# Nanobody variants against a Rieske protein

The target is a Rieske (2Fe-2S) protein from Halobacteriales.

Target sequence: MRRRDYAKALATVDGLTAVASLAAPLAGLQRVFEREYTGPVFGDGVPLVDAEGERIREDRLKNGEQITVFPELRPGIERAPTLLVRFPESDYGGDTEMAFTAGGYAAYSKICTHAGCMVANRKGDTWECPCHYGKFDPKSGASVVGGPAPRSLPQLPITVSSDGYLVATGDFEAPVGAGGG

Starting nanobody, numbered sequentially along the chain: EVQLVESGGGVVQPGRSLRLSCAASGFYIRLSIMHWVRQAPGKGLEWIGNIDFFGKTNYNPSLKSLVTISRDDSTNTLYLQMNSLRAEDTAIYYCAREDPNGLSSDILEELDSWGKGTLVTVSS

Computed backbone of the complex, before any changes:
Amino acid sequence: MRRRDYAKALATVDGLTAVASLAAPLAGLQRVFEREYTGPVFGDGVPLVDAEGERIREDRLKNGEQITVFPELRPGIERAPTLLVRFPESDYGGDTEMAFTAGGYAAYSKICTHAGCMVANRKGDTWECPCHYGKFDPKSGASVVGGPAPRSLPQLPITVSSDGYLVATGDFEAPVGAGGG
Amino acid sequence: EVQLVESGGGVVQPGRSLRLSCAASGFYIRLSIMHWVRQAPGKGLEWIGNIDFFGKTNYNPSLKSLVTISRDDSTNTLYLQMNSLRAEDTAIYYCAREDPNGLSSDILEELDSWGKGTLVTVSS
């Protein structure tokens, strides 16, 4: 059995179990942090950063590549994880808001709209949430192309700053994560 | 530079508990998915578990009742608590960071930074 098969099964089962067994003190603490911060994830001029805290240069990714990024201002908040992907601009279509893209970069929330799991898998150019197999197409506004998710992953408006780094020009276009539906 | 340094290994008697530490530098463990992996002498790598951005843990089912993963964001340190140690728990224990660019379907291939490991020997 492959290690991924263990990790997928564990993440799915442990995700549901851990959510259910965020029992007693730890579950309460985690929910308090979620409730305590309900403000914007990004804002105009907020740099995107990686896990090392480094800002993302405009030449960071080749076409087809992706990374997880965070708002420099509040990188540790629950709604922060963001998928940044790069494709040739001509590859984008459908529901992608091209005014929110820059130099082939598009950014979407990493938090699945079905149950709030992280969208962790990629098959070809399609993203898949491991919890309930929601599928999203980043070339078409991260629209749902399979599975139970009720709506697209919210897109983040981005641009390249005068210093050559990716920055947000506002917050996500829609609420992050599960909820409403 | 990304670095991971495990510590806390050594010789312990069966039935005892041990806590391993993994000091991280060059990145924020709060912004990462962190893993513990072990390798018994002459055997392959065995995944122990991980901890995600939210502090949610996932465990290898065969080890779930024996281990607890935690972290301290203020000291950028990952922990592995092991209880009721047995001779078969003798291994080199590694902490590792999941590749933030996560394109592989194999969990061990997704680990882009590893520590050098700490040896735990469980013997009477």

All structures and binding effects described here are computed predictions, not measurements.

## Contacts across the CDR loops

Trial 1. What does R30T+F54K do to the starting nanobody, the first parent?

Prediction: The variant is a poorer predicted binder. In the parent, R30 of CDR1 hydrogen-bonds to the backbone of target G76, and F54 of CDR2 rests against target E78, I111 and M118. The variant has no reliable placement. Threonine may be too short to reach G76, and lysine may suit the hydrophobic I111 and M118 less well than a ring does.

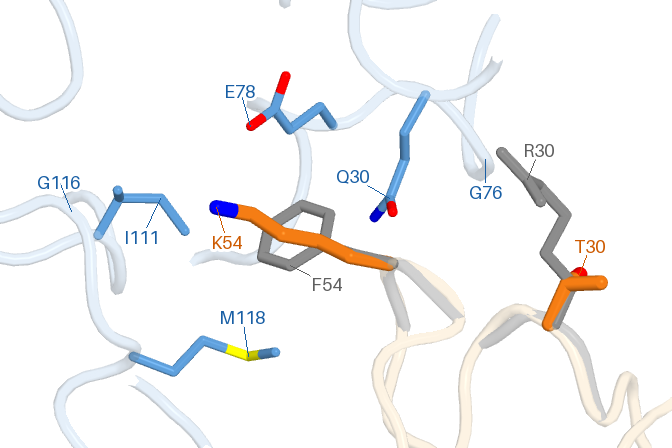
F54K and R30T laid onto the parent's pose near target G76, E78, I111 and M118, with old side chains gray, new ones orange and target residues blue. Dashes in these pictures mark polar contacts in a single prediction; the text counts only contacts that most of the models share.

Trial 2. How does K56N+N101T compare with the parent?

Prediction: The pair is predicted to be neutral, so the parent stays. Neither lysine nor asparagine at CDR2 position 56 holds a steady contact. In CDR3, T101 lies against target I67 as N101 did. The pose shifts and binder P100 also meets I67, without evident benefit.

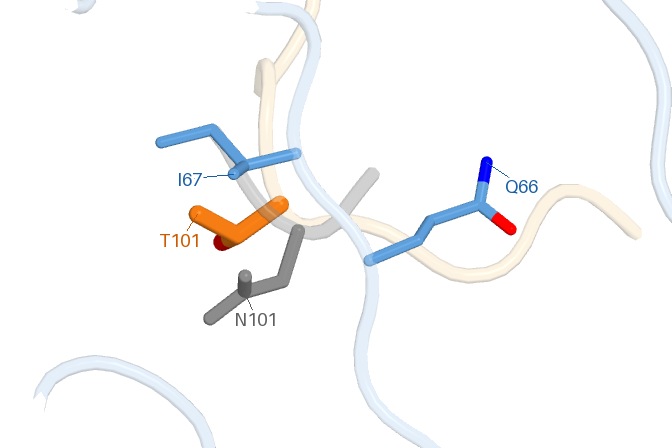
N101T beside target Q66 and I67.

Trial 3. What follows from L31Y+F53I+I107E?

Prediction: This variant underperforms in silico. Parent L31 sits against target A51, F70 and P75, and parent F53 against target F70, P81 and M118, while I107 in CDR3 has no steady partner. No dependable pose emerges, perhaps because enlarging one side chain and shrinking the other spoils the fit around target F70.

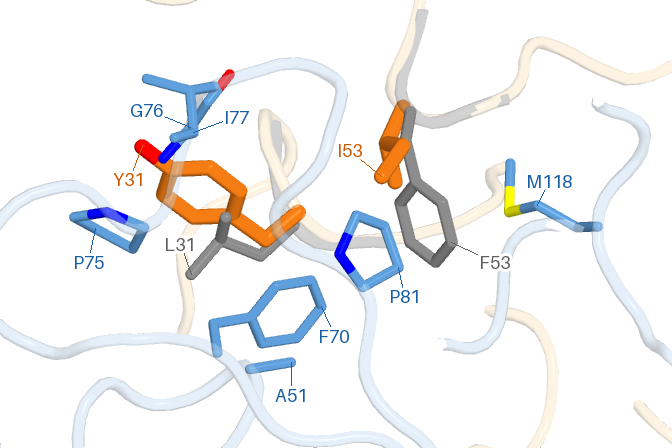
L31Y and F53I laid onto the parent's pose near target A51, F70, P75, P81 and M118.

Trial 4. What is the effect of R97Y+S105E in CDR3?

Prediction: The variant is predicted to bind more weakly. Parent R97 forms a salt bridge with target E52, whereas S105 has no lasting contact. The new pose is uncertain, but tyrosine cannot supply the positive charge for that bridge, a plausible cause.

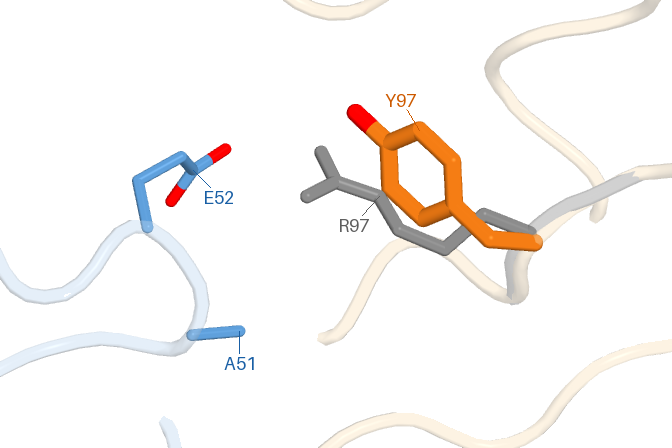
R97Y laid onto the parent's pose beside target A51 and E52.

Trial 5. How does F53Y+N58K in CDR2 fare?

Prediction: It gives a better predicted binder, which becomes the parent. Binder Y53 keeps the ring's contacts with target F70, P81 and M118 and adds a hydrogen bond to target K110. Tyrosine seems suited to a hydrophobic patch with a polar partner nearby. Binder K58 grazes target C131, where N58 had no steady contact, and in the shifted pose binder G102 gains a backbone hydrogen bond to target Q66. Neither mutation can take sole credit.

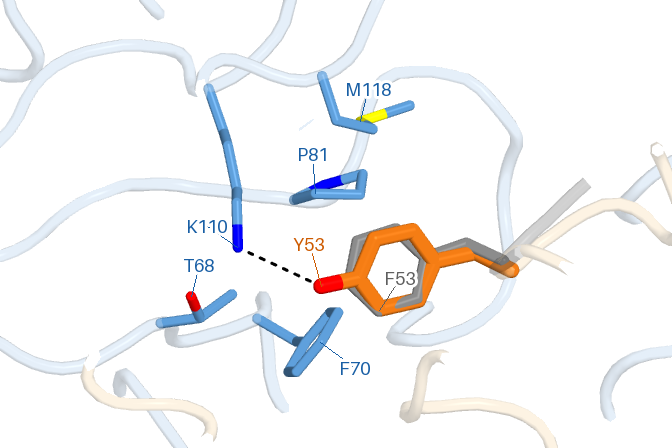
F53Y, with the old binder laid onto the new pose, near target F70, P81, K110 and M118.

## Charged contacts and the target's 65–68 strand

Trial 6. What happens with R30N+R97N?

Prediction: The pair is predicted to be strongly deleterious. In this parent, R30 forms a salt bridge with target E34 and also contacts target G76, while R97 pairs with target E52. The variant cannot be placed with confidence. Short, neutral asparagines would give up both charge pairs, which may explain the drop.

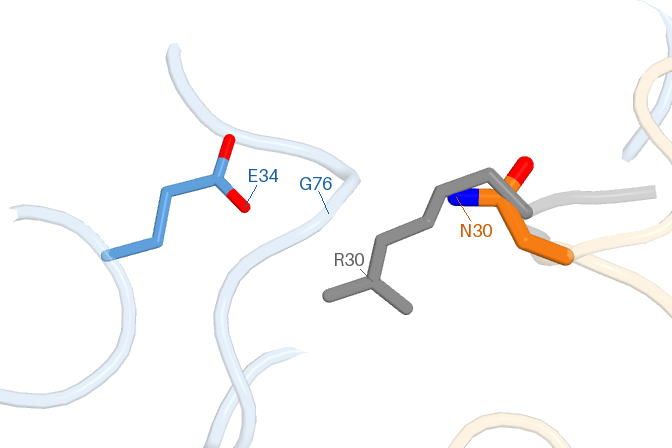
R30N with target E34 and G76.

Trial 7. How does the parent respond to P100M+S104I in CDR3?

Prediction: The result is a far poorer predicted binder. Parent P100 shares a backbone-to-backbone hydrogen bond with target T68, and S104 only brushes target N121. The variant's contacts are unresolved. Proline's rigid ring may hold the loop in shape for that bond, although the hydrophobic I104 could also contribute to the loss.

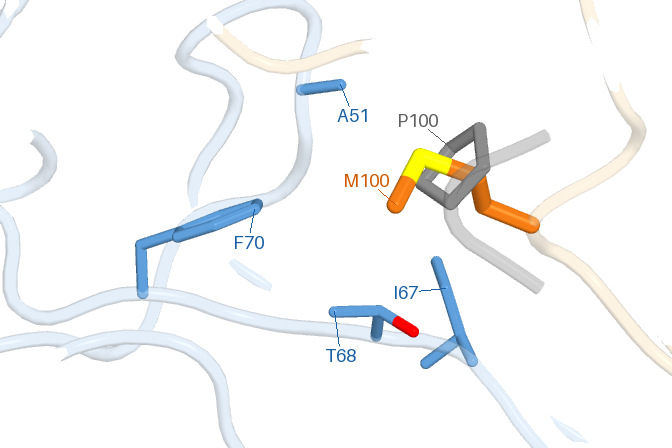
P100M with target A51, I67, T68 and F70.

Trial 8. What does G26E+S32R+I107P do?

Prediction: It underperforms badly in silico. The parent's small CDR1 residues G26 and S32 lightly touch target E52 and A51, respectively, and I107 has no steady contact. No trustworthy pose results. Glutamate might be repelled by target E52, arginine might crowd the interface, or proline might distort CDR3.

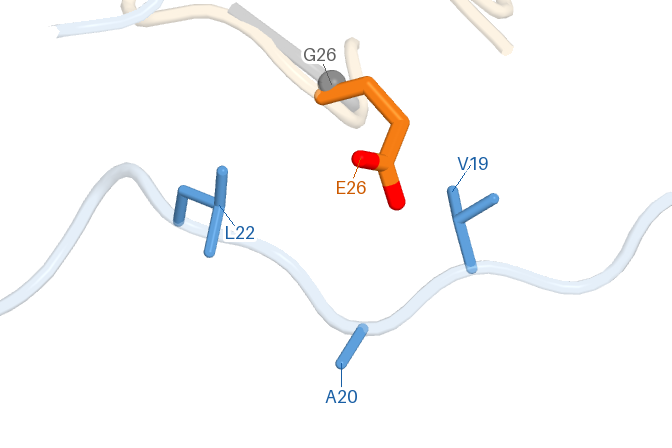
G26E laid onto the parent's pose, with target V19, A20 and L22.

Trial 9. Where does N101F+G102Y stand against the parent?

Prediction: It is predicted to bind much more weakly. Parent N101 skims target Q66 and I67, while G102 makes a backbone hydrogen bond to Q66. The variant's placement is unreliable. Two adjacent rings may be too bulky here, or the loop may need glycine's flexibility.

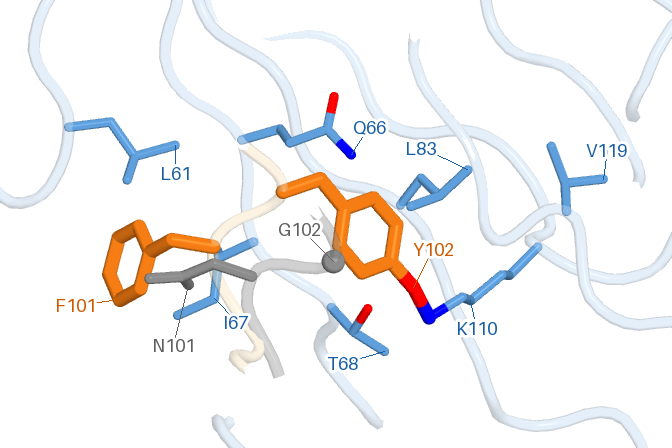
N101F and G102Y with target L61, Q66, I67, T68 and L83.

Trial 10. What comes of N101M+S104D?

Prediction: The variant outperforms the parent in silico and replaces it. The pose shifts, and binder M101 packs against target E65 and I67, where asparagine made only glancing contact with the strand. Binder D104, like serine, just reaches target N121. Methionine's flexible, nonpolar side chain looks the likelier contributor, though the mutations are not separated.

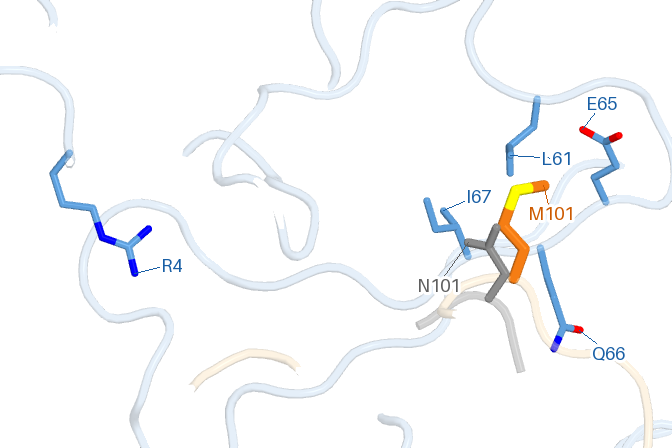
N101M with target L61, E65, Q66 and I67.

## The hydrophobic patch and its rim

Trial 11. How does S32Y+Y53V fare?

Prediction: It is a much poorer predicted binder. Parent Y53 covers target F70, P81 and M118 and bonds to target K110, while S32 lightly meets target A51. The model settles on no reliable arrangement. Valine offers neither ring nor hydroxyl, and tyrosine may be too large for binder position 32.

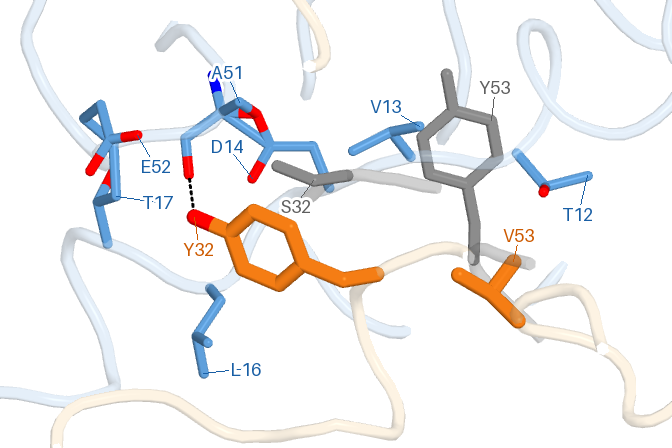
Y53V and S32Y with target residues including T12, V13, D14, A51 and E52.

Trial 12. What is the effect of I29F+K58D+D104S?

Prediction: The combination is predicted to be strongly deleterious. Parent I29 and K58 have no steady target contacts, and D104 only grazes target N121. The variant lacks a credible pose, and the contacts do not explain why. An altered CDR1 shape or the charge reversal at binder position 58 are possibilities.

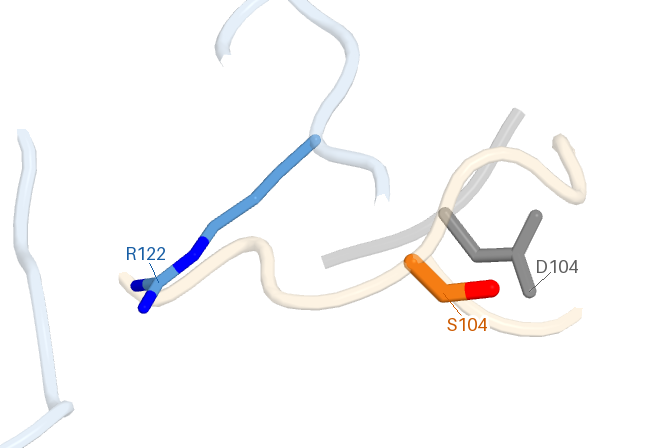
D104S with target R122.

Trial 13. What happens with Y28F+G55Y+D104S?

Prediction: The variant is predicted to bind more tightly and is carried forward as the parent. In CDR2, Y55 leans on target R31 and hydrogen-bonds to it, where glycine had no steady contact. In CDR1, F28 retains the backbone bond with target A51 and the packing on target E52, trading contacts with target R3 and R4 for G53. Binder S104 brushes target A120 as well as N121.

As the pose shifts, binder D52 meets target M118, binder L103 meets target L83, and binder M101 replaces G102 in making a backbone hydrogen bond to target Q66. Binder F54 loses a backbone bond to target R35. The new tyrosine may help by widening the interface, but its share is not isolated. D104S also appears in trial 12, so it evidently does not decide the outcome alone.

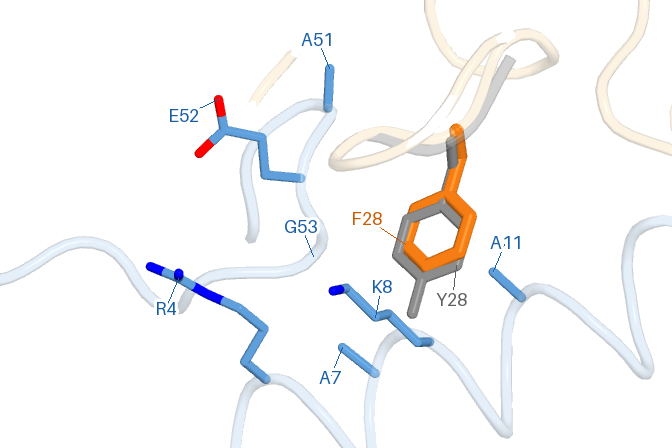
Y28F with target R4, A51, E52 and G53.

Trial 14. How does Y53H+R97H compare with the parent?

Prediction: It underperforms by a wide margin in silico. Parent Y53 engages target F70, P81, M118 and K110, and parent R97 pairs with target E52. The variant's binding mode is uncertain. Histidine is smaller and more polar than tyrosine and, unlike arginine, mostly uncharged at neutral pH, so it probably fills neither role well.

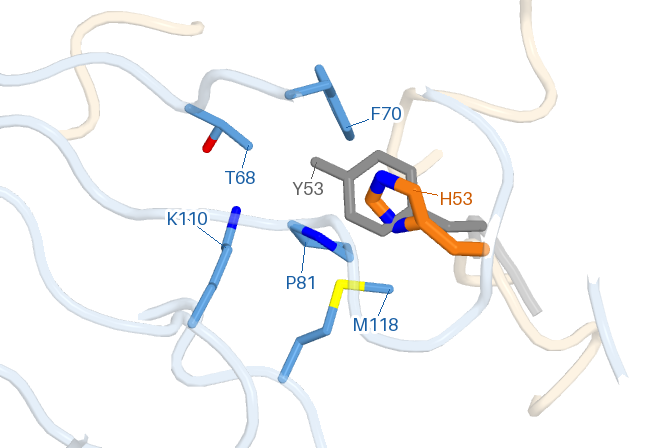
Y53H with target F70, P81, K110 and M118.

## The CDR1 and CDR3 faces

Trial 15. What does L31V+S105H do?

Prediction: The variant is predicted to bind far more weakly. Parent L31 nestles among target A51, F70 and P75, while S105 scarcely reaches target N121. No dependable complex emerges. Valine is still hydrophobic but may be too short. Alongside trial 3, this suggests that leucine's shape matters, though both trials carry other mutations.

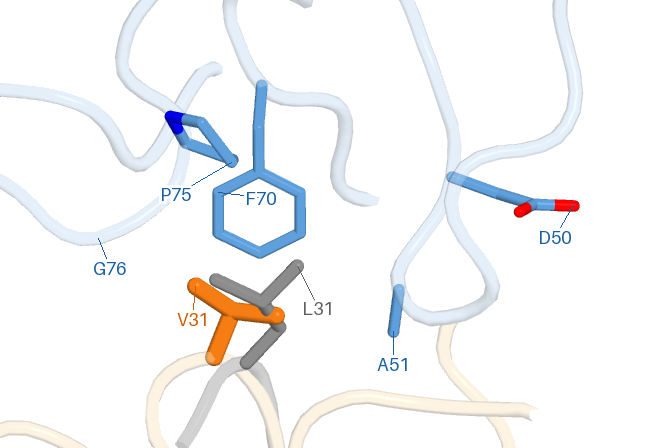
L31V with target D50, A51, F70, P75 and G76.

Trial 16. What follows from F27Y+F28A+P100R?

Prediction: This is a far poorer predicted binder. The parent's F27 and F28 both lie against target E52, F28 also contacts target A51 and G53, and P100 bonds to the backbone of target T68. The new contacts cannot be assigned reliably. Alanine removes a packing surface, and arginine may both loosen and crowd CDR3. The effect of the added hydroxyl on binder Y27 is unknown.

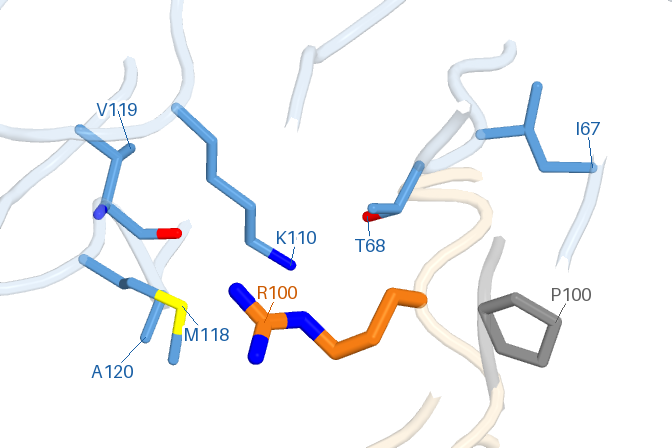
P100R laid onto the parent's pose near target I67, T68, K110 and M118.

Trial 17. How does F28N+R30Y+L31S in CDR1 fare?

Prediction: These mutations are predicted to be highly deleterious together. Parent F28 packs against target E52 and G53, and L31 against target A51, F70 and P75. Parent R30 now only skims target E34, P75 and G76. The variant has no convincing pose, plausibly because smaller polar residues replace two hydrophobic packing groups.

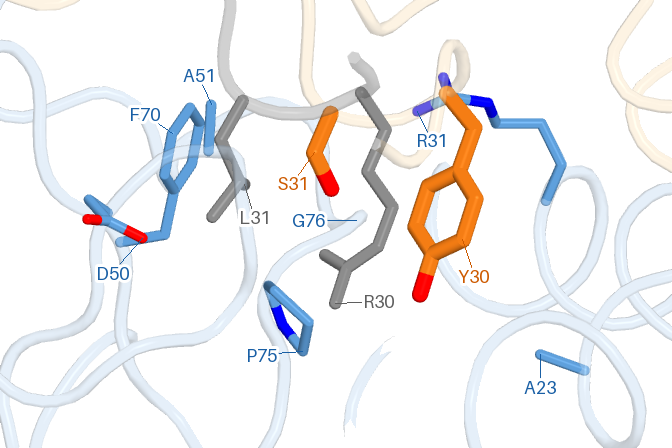
R30Y and L31S with target R31, A51, F70, P75 and G76.

Trial 18. What is the effect of K58N+M101N?

Prediction: The variant greatly underperforms in silico. Parent M101 packs against target E65 and I67 and makes a backbone bond to target Q66, whereas N101 merely brushes Q66 and I67. Binder L103 also loses its packing on target L83 and W127 and its backbone bond with target R122. Binder position 58 has no steady contact either way. This suggests that methionine helps seat the neighboring stretch of CDR3, although an indirect role for K58 remains possible.

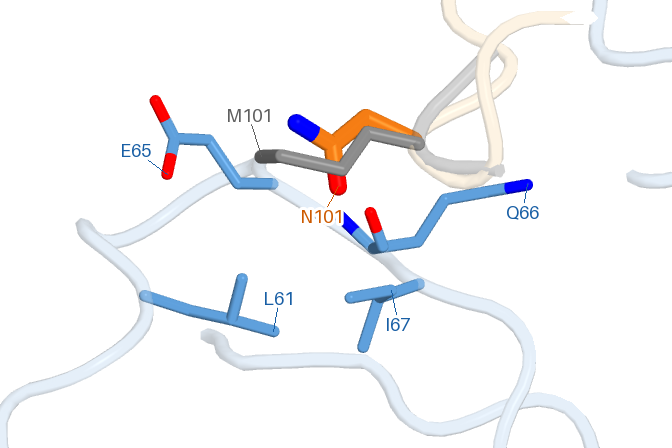
M101N with target L61, E65, Q66 and I67.

## The whole interface

The best design is the variant from trial 13, which carries Y28F+F53Y+G55Y+N58K+N101M relative to the start. It is a far better predicted binder than the starting nanobody, and its interface is modelled with confidence.

Final sequence: EVQLVESGGGVVQPGRSLRLSCAASGFFIRLSIMHWVRQAPGKGLEWIGNIDYFYKTKYNPSLKSLVTISRDDSTNTLYLQMNSLRAEDTAIYYCAREDPMGLSSDILEELDSWGKGTLVTVSS

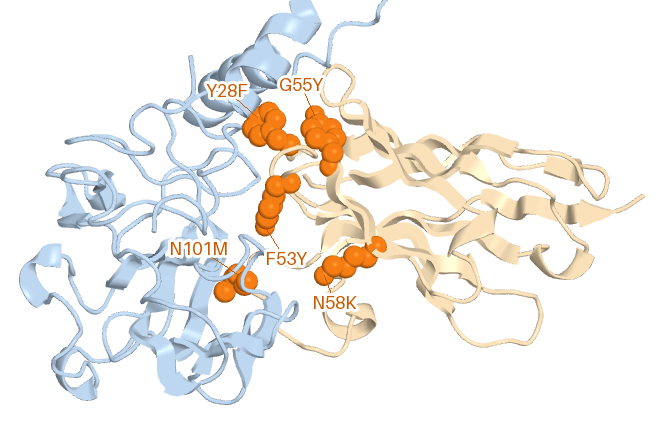
The whole final complex, with the target pale blue, the binder pale orange and side chains that differ from the start as orange spheres.

The predictions favor hydrophobic cover around target F70, P81 and M118, supplied by leucine at binder position 31 and aromatic rings at 53 and 54. Tyrosine at 53 also bonds to target K110, and tyrosine at 55 engages target R31. Around target E52, they favor binder rings at 27 and 28 and a positively charged arginine at 97. In CDR3, they favor proline at 100 and flexible, nonpolar methionine at 101 along the target's 65–68 strand, with leucine at 103 against target L83 and W127.

The predictions disfavor variants that remove the charge of binder R97, shrink or make more polar the packing residues at 28 and 31, or replace the six-membered rings at 53 and 54. Bulk at the binder's small positions 26, 32 and 102 also looks risky, as does replacing P100, M101 or K58. Because every trial combines mutations, each preference at a single position remains an inference.